Interviewer: The target is a HEAT repeat domain-containing protein from Verrucomicrobiota: MKMIKKMAFGLFLSWFLICTGCGGDKYPTEMTLEDAPETIAEAFKDEKNSNIKSMANRATQLLKAKNYTSAHGVLKQLMSLPDLNSDQRDLIAGGLMVVAENLQSAAEQGNAAAGQYLKMQSFGK

The starting nanobody, numbered sequentially along its chain, is: QVQLVESGGGLVQPGGSLRLSCAASGFTLEDEWSTWVRQAPGKGPEWIAVIFSSGYIYRTDSTKGRFTISRDNAKNTLYLQMTSLKPEDTALYYCAKAGVGVLGLELAYRGPGTQVTVSS

Structure prediction before any mutation:
């Protein structure tokens, strides 16, 4: 009796999570590193400027590949472009924040590439 | 004239809650990127959370789930709701207007801060 109830409970939880994930929202209200590639891709889905669209696609590819130093660089370049709408600007800024937090944590844990990237960014000032 | 004034800090026991407020004048919070930053003794500044003009939010991992940023556009006031406070949350808390910087965002203007002390 106890094992049957546990199995039934687990099945309901899985079904509930699947259904909530099928909602129609374009992107979440909070940026996370895990969600960043899809969130940024959605914000640029209907972008008509081919240069902007291409840079957004490259950023999402680098984020998916977890190449955060290169992703940070491309996101900065994208942020500097004119004619982004407010959603695009806000989501790129959110992406920069979550990527920078990851790079800072990695550098503190001894990742040499992250540390050198952050040092090079600070030196330019 | 841009001005940011924080309030709501104080002494609280571990596990307690506080709500910080930041009254803005001279500009409209809804038009800006607004943030809470803290600085503990002997440490550098730490971004806590950002609310963007569109209402999207970033929160740092260290306080995620315990601290929530919000904005009341009618009162032109920024909030930080803090729960489950720990001694390591002891710091001076600032609100600030953010802009684009070298690593993503940088502080443009900030207030004088409000002290939060978590101690039994």
């Amino acid at each position: 009796m106890k094992m049957i109830k546990k199995m039934a409970f687990g099945l309901f939880l899985s079904w509930f999570l699947i259904c909530t994930g099928c909602g129609g929202d374009k992107y979440p209200t909070e940026m996370t590193l895990e969600d960043a590639p899809e969130t940024i891709a959605e914000a640029f889905k209907d972008e008509k400027n081919s240069n902007i669209k291409s840079m957004a696609n490259r950023a999402t590819q680098l984020l998916k590949a977890k190449n955060y130093t290169s992703a940070h660089g491309v996101l900065k370049q994208l942020m500097s472009l004119p004619d982004l709408n407010s959603d695009q600007r806000d989501l790129i800024a959110g992406g920069l924040m979550v990527v920078a937090e990851n790079l800072q944590s990695a550098a503190e844990q001894g990742n040499a590439a992250a540390g050198q990237y952050l040092k090079m960014q600070s030196f330019g000032k | 004239q841009v001005q940011l004034v924080e309030s709501g800090g104080g002494l609280v026991q571990p596990g307690g809650s506080l709500r910080l407020s930041c009254a803005a004048s001279g500009f409209t919070l809804e038009d800006e990127w607004s943030t809470w930053v803290r600085q503990a003794p002997g440490k550098g500044p730490e971004w806590i959370a950002v609310i963007f003009s569109s209402g999207y939010i970033y929160r740092t991992d260290s306080t995620k789930g315990r601290f929530t940023i919000s904005r009341d556009n009618a009162k032109n006031t920024l909030y930080l709701q803090m729960t489950s406070l720990k001694p390591e949350d002891t710091a001076l808390y600032y609100c600030a207007k953010a802009g684009v910087g070298v690593l993503g965002l940088e502080l443009a203007y900030r207030g004088p801060g409000t002290q939060v002390t978590v101690s039994s």

Designer: All structures and binding outcomes here are computed, not measured.

Interviewer: Can I order the nanobody with S53D without worrying about losing binding?

Designer: No, predicted binding drops sharply. S53, in the binder's CDR2 loop, only grazes target D90, and the variant cannot be placed reliably on the target. Repulsion between the aspartates is plausible, but there are no new contacts to confirm it.

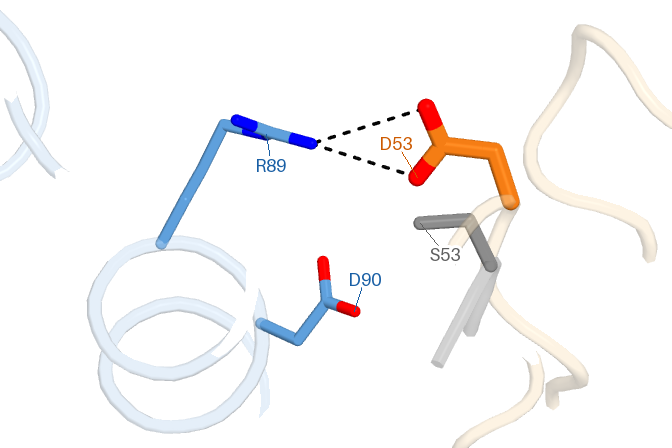
S53D near target R89 and D90, with the old side chain gray, the new one orange and target residues blue. In every panel, a dashed line is a polar contact in that particular model; a bond that most other predictions lack is treated as absent in the text.

Interviewer: Summarise the binding consequence of S53E with L103V.

Designer: Predicted binding is about unaltered, so neither is kept. E53 gains a backbone hydrogen bond to target D90 despite their like charges, so an acid here is not always ruinous. In CDR3, V103 keeps the leucine's contacts with target H72 and L118 but trades target Q121 for A100.

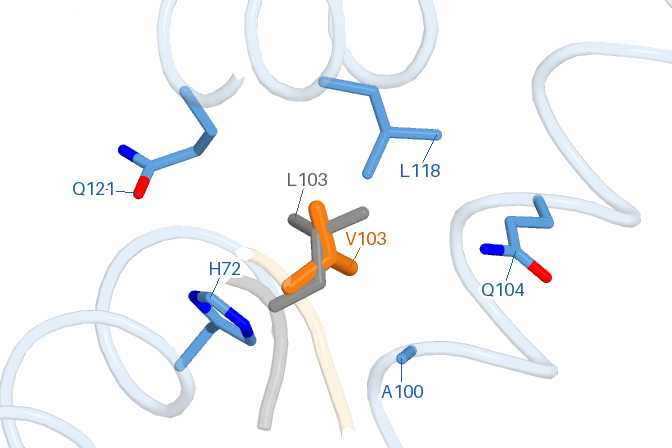
L103V among target H72, A100, L118 and Q121.

Interviewer: Does V100I with G104E compromise binding relative to the parent sequence?

Designer: Yes, it compromises modelled binding. In CDR3, residue 100 shifts from target M79 to A93, while E104 finds no stable partner where glycine brushed target L96. Binder V102 and L103 lose their backbone hydrogen bonds to target K76 and H72, suggesting that the pair unsettles the loop.

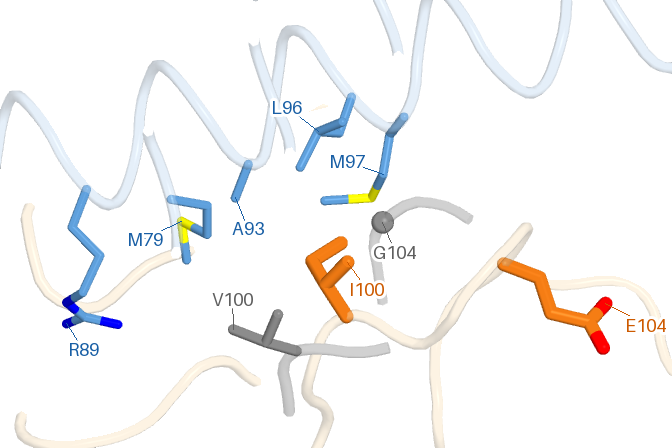
V100I and G104E with target M79, A93 and L96.

Interviewer: Should I expect Y56R with R59I to leave binding intact, or change it?

Designer: Expect a change for the worse. In CDR2, Y56 rests against target Y27, T29 and L91. Arginine keeps only Y27 of these, adding a salt bridge to target D87. I59 gives up the salt bridge to target E30, and although binder K64 forms one instead, the new charge pairs apparently fail to compensate.

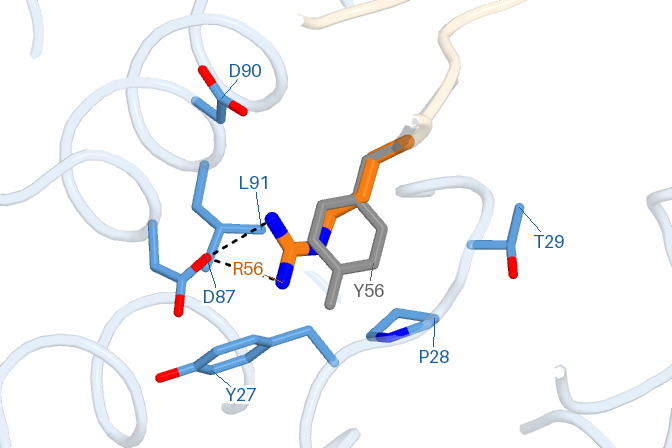
Y56R near target Y27, D87 and L91, with the old binder overlaid on the new pose.

Interviewer: Explain briefly how F52N with S53H changes binding.

Designer: It erodes predicted binding. F52 in CDR2 lies against a target helix at D90, A93 and G94. Both new residues hydrogen-bond to target D90, but the ring's packing disappears, the binder shifts, and its W33 and S54 each lose a bond to that aspartate. Polar contacts seem a poor substitute for the ring.

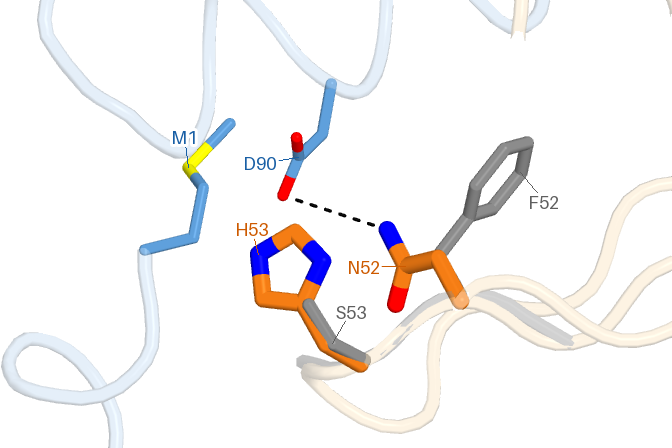
F52N and S53H near target D90, with the old binder overlaid on the new pose.

Interviewer: Can I order I57L without risking binding?

Designer: Yes, predicted binding holds about steady. Either residue pairs its backbone with those of target T29 and M31, which probably depends little on the side chain. Leucine also touches target E30, without a clear benefit, so the parent sequence stays.

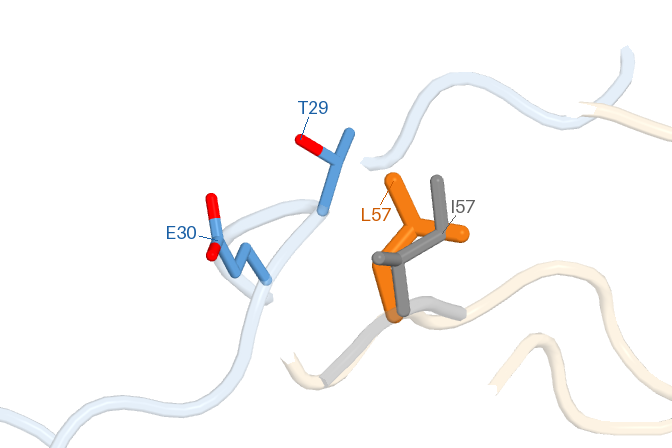
I57L beside target T29 and E30.

Interviewer: Summarise what F52H with V100D means for binding.

Designer: Greatly reduced binding is predicted, with no dependable bound structure. The parent's F52 and V100 cover nonpolar surface at target A93 and M79. Burying more polar groups there would plausibly be costly, though neither mutation can be blamed alone.

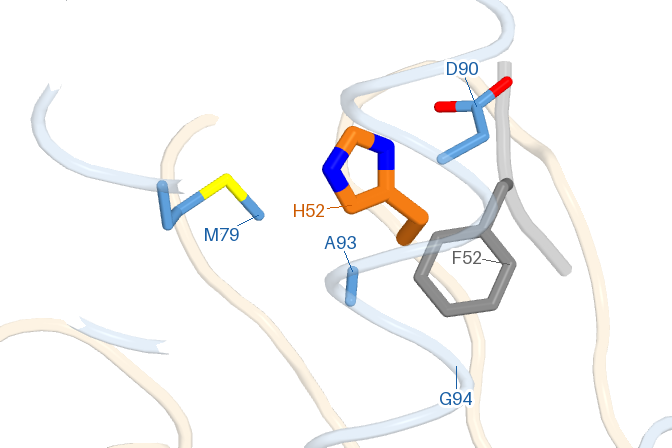
F52H with target M79, D90, A93 and G94.

Interviewer: Does F52Y with V100I compromise binding?

Designer: Yes, computed binding falls. Y52 preserves the ring's packing and adds hydrogen bonds to the backbone of target A93 and G94, while I100 still meets target M79. Binder Y56 moves from target Y27 toward E30 and M31. These contacts don't readily explain the loss.

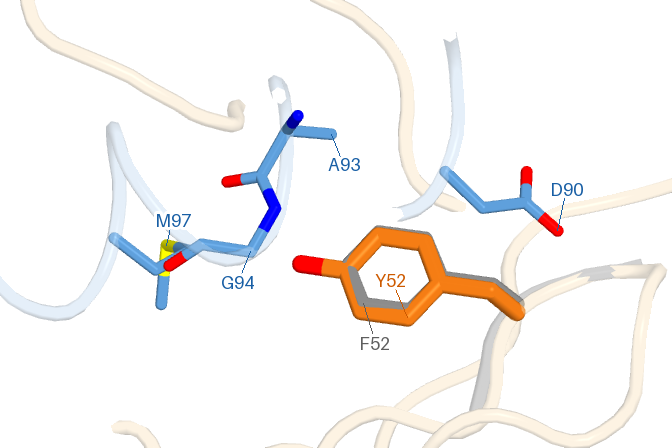
F52Y beside target D90, A93, G94 and M97.

Interviewer: Should I expect F52P with S54G to preserve binding, or change it?

Designer: Expect it to become much worse, and no reliable complex emerges. The pair removes both the ring lying on the target helix and the serine hydroxyl that bonds to target D90. Proline's rigidity and glycine's flexibility may also reshape CDR2.

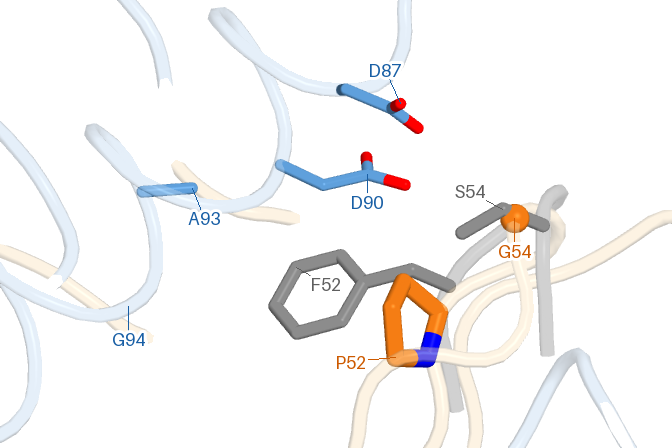
F52P and S54G with target D87, D90, A93 and G94.

Interviewer: How does Y56H with G104V change binding?

Designer: It weakens modelled binding. H56 keeps target Y27 but lets go of T29 and L91, and binder I57 loses its backbone pairing with target M31. V104 gains packing against target A100, seemingly too little to offset that.

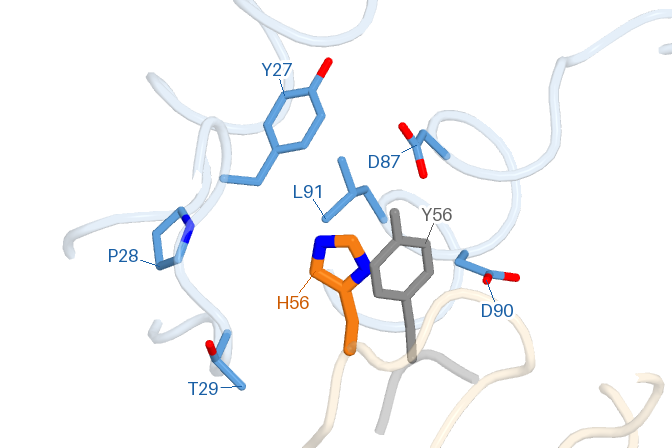
Y56H near target Y27, T29 and L91.

Interviewer: Can I order Y58R without worrying about binding?

Designer: No, binding is predicted to drop. Y58 in CDR2 sits against target M97 and V98 and hydrogen-bonds to E101. Arginine keeps that packing and forms a salt bridge with E101. However, binder I57 loses its bond to target M31, and binder T60 its bond to target E101, which may outweigh the gain.

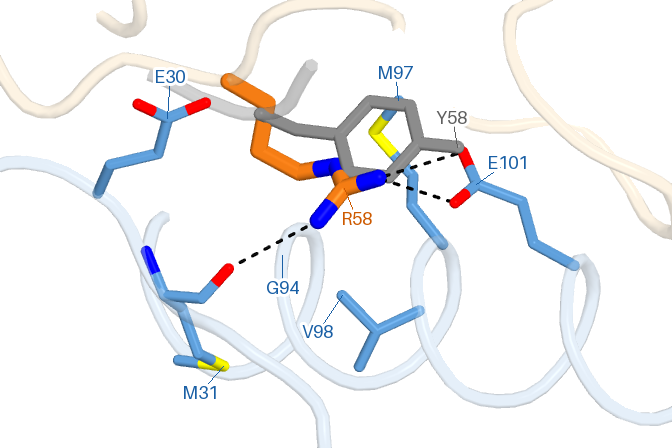
Y58R among target M31, M97, V98 and E101.

Interviewer: Summarise the binding consequence of Y56E with R59S.

Designer: Predicted binding is severely reduced, leaving no trustworthy pose. The pair removes the tyrosine ring and the arginine that pairs with target E30. It also makes CDR2 more negative near target E30, D87 and D90, so repulsion may contribute.

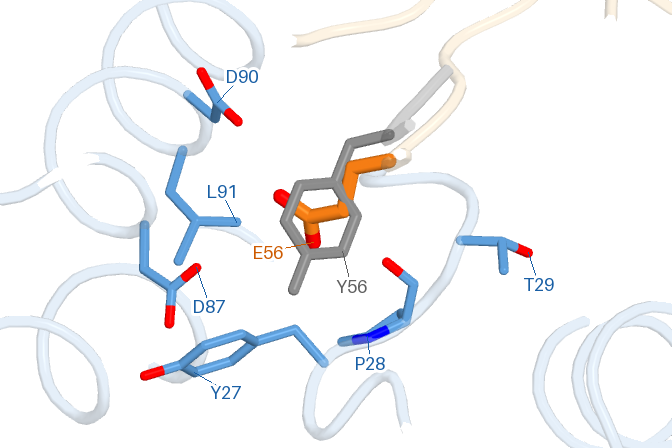
Y56E with target Y27, T29, D87, D90 and L91.

Interviewer: Does Y56L compromise binding relative to the parent sequence?

Designer: No, it's a predicted improvement. Leucine keeps the contact with target L91 and exchanges target Y27 and T29 for E30 and M31. A compact hydrophobic side chain may fit better between this target loop and helix. Y56L joins the parent sequence.

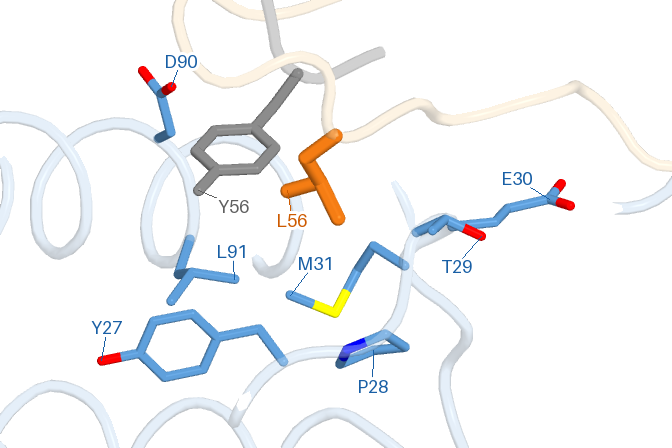
Y56L among target Y27, T29, E30, M31 and L91.

Interviewer: Should I expect S54T with I57L to leave binding intact, or change it?

Designer: Expect a change for the better, and both are carried forward. T54 retains serine's hydrogen bonds to target D90 and, with an extra methyl group, nestles against target S86 and D90. Binder S53 and L56 also gain contacts with that aspartate. L57 keeps isoleucine's contacts and was neutral earlier, which points toward S54T, although that mutation never appears alone.

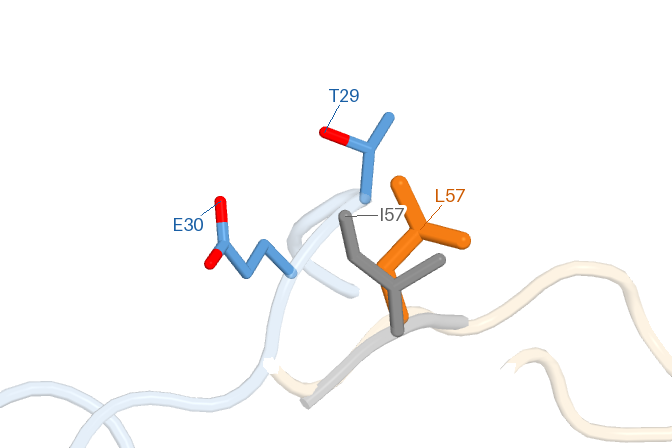
I57L next to target T29 and E30.

Interviewer: Explain briefly how L56Y changes binding.

Designer: It erodes predicted binding, so leucine stays. Tyrosine keeps target E30, M31 and L91, adds P28 and T29, and hydrogen-bonds to the M31 backbone, but loses target D90. Touching more residues doesn't ensure a better fit, and leucine comes out ahead in both backgrounds.

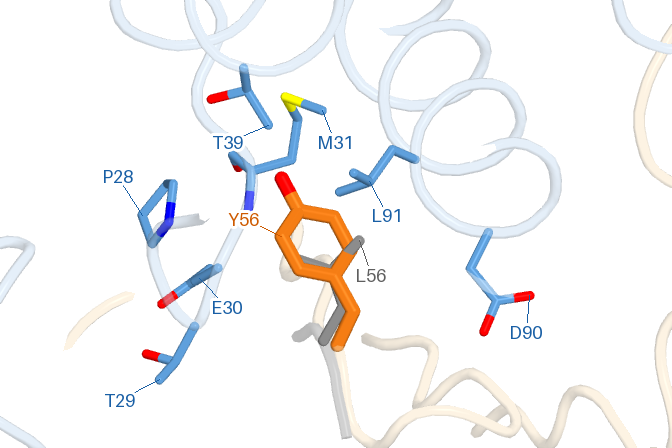
L56Y among target P28, T29, E30, M31, D90 and L91.

Interviewer: Which design is best overall?

Designer: The one carrying Y56L, S54T and I57L, which has a confidently modelled interface and is predicted to bind far better than the start: QVQLVESGGGLVQPGGSLRLSCAASGFTLEDEWSTWVRQAPGKGPEWIAVIFSTGLLYRTDSTKGRFTISRDNAKNTLYLQMTSLKPEDTALYYCAKAGVGVLGLELAYRGPGTQVTVSS

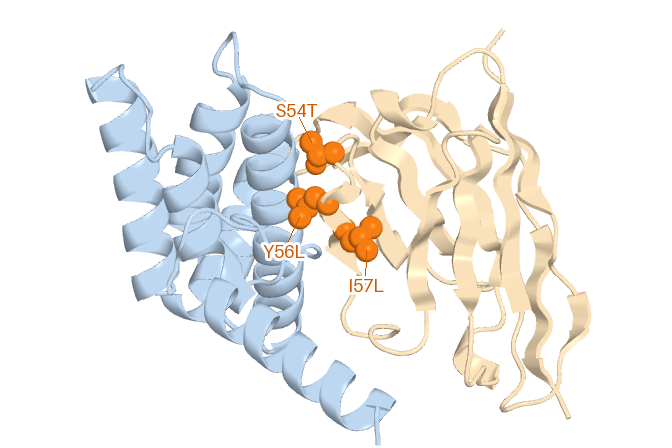
The final complex, with the target pale blue, the binder pale orange and side chains that differ from the start as orange spheres.

Interviewer: What does this target want from a binder?

Designer: The predictions favor a CDR2 that combines hydrophobic packing with hydrogen bonds around target D90. That means phenylalanine at binder position 52, small hydroxyl residues at 53 and 54, and leucine at 56. Isoleucine or leucine suits 57, whose backbone pairs with target T29 and M31. Binder Y58 covers target M97 and V98 while bonding to E101, and binder R59 supplies a positive charge for target E30.

Around these, binder W33, W47, V100 and L105 provide nonpolar surface for target M79, A93 and M97, while binder V102 and L103 hold CDR3 to target K76 and H72 through backbone bonds. Those roles rest mainly on the modelled structure, since none of these positions is mutated alone.

The predictions argue against aspartate at 53, tyrosine in place of leucine at 56, and arginine at 58. Every variant altering 52, 59, 100 or 104 also fares worse, though always alongside another mutation. Be wary of adding acids near the target's acidic residues, and of gaining a salt bridge at the expense of backbone pairing.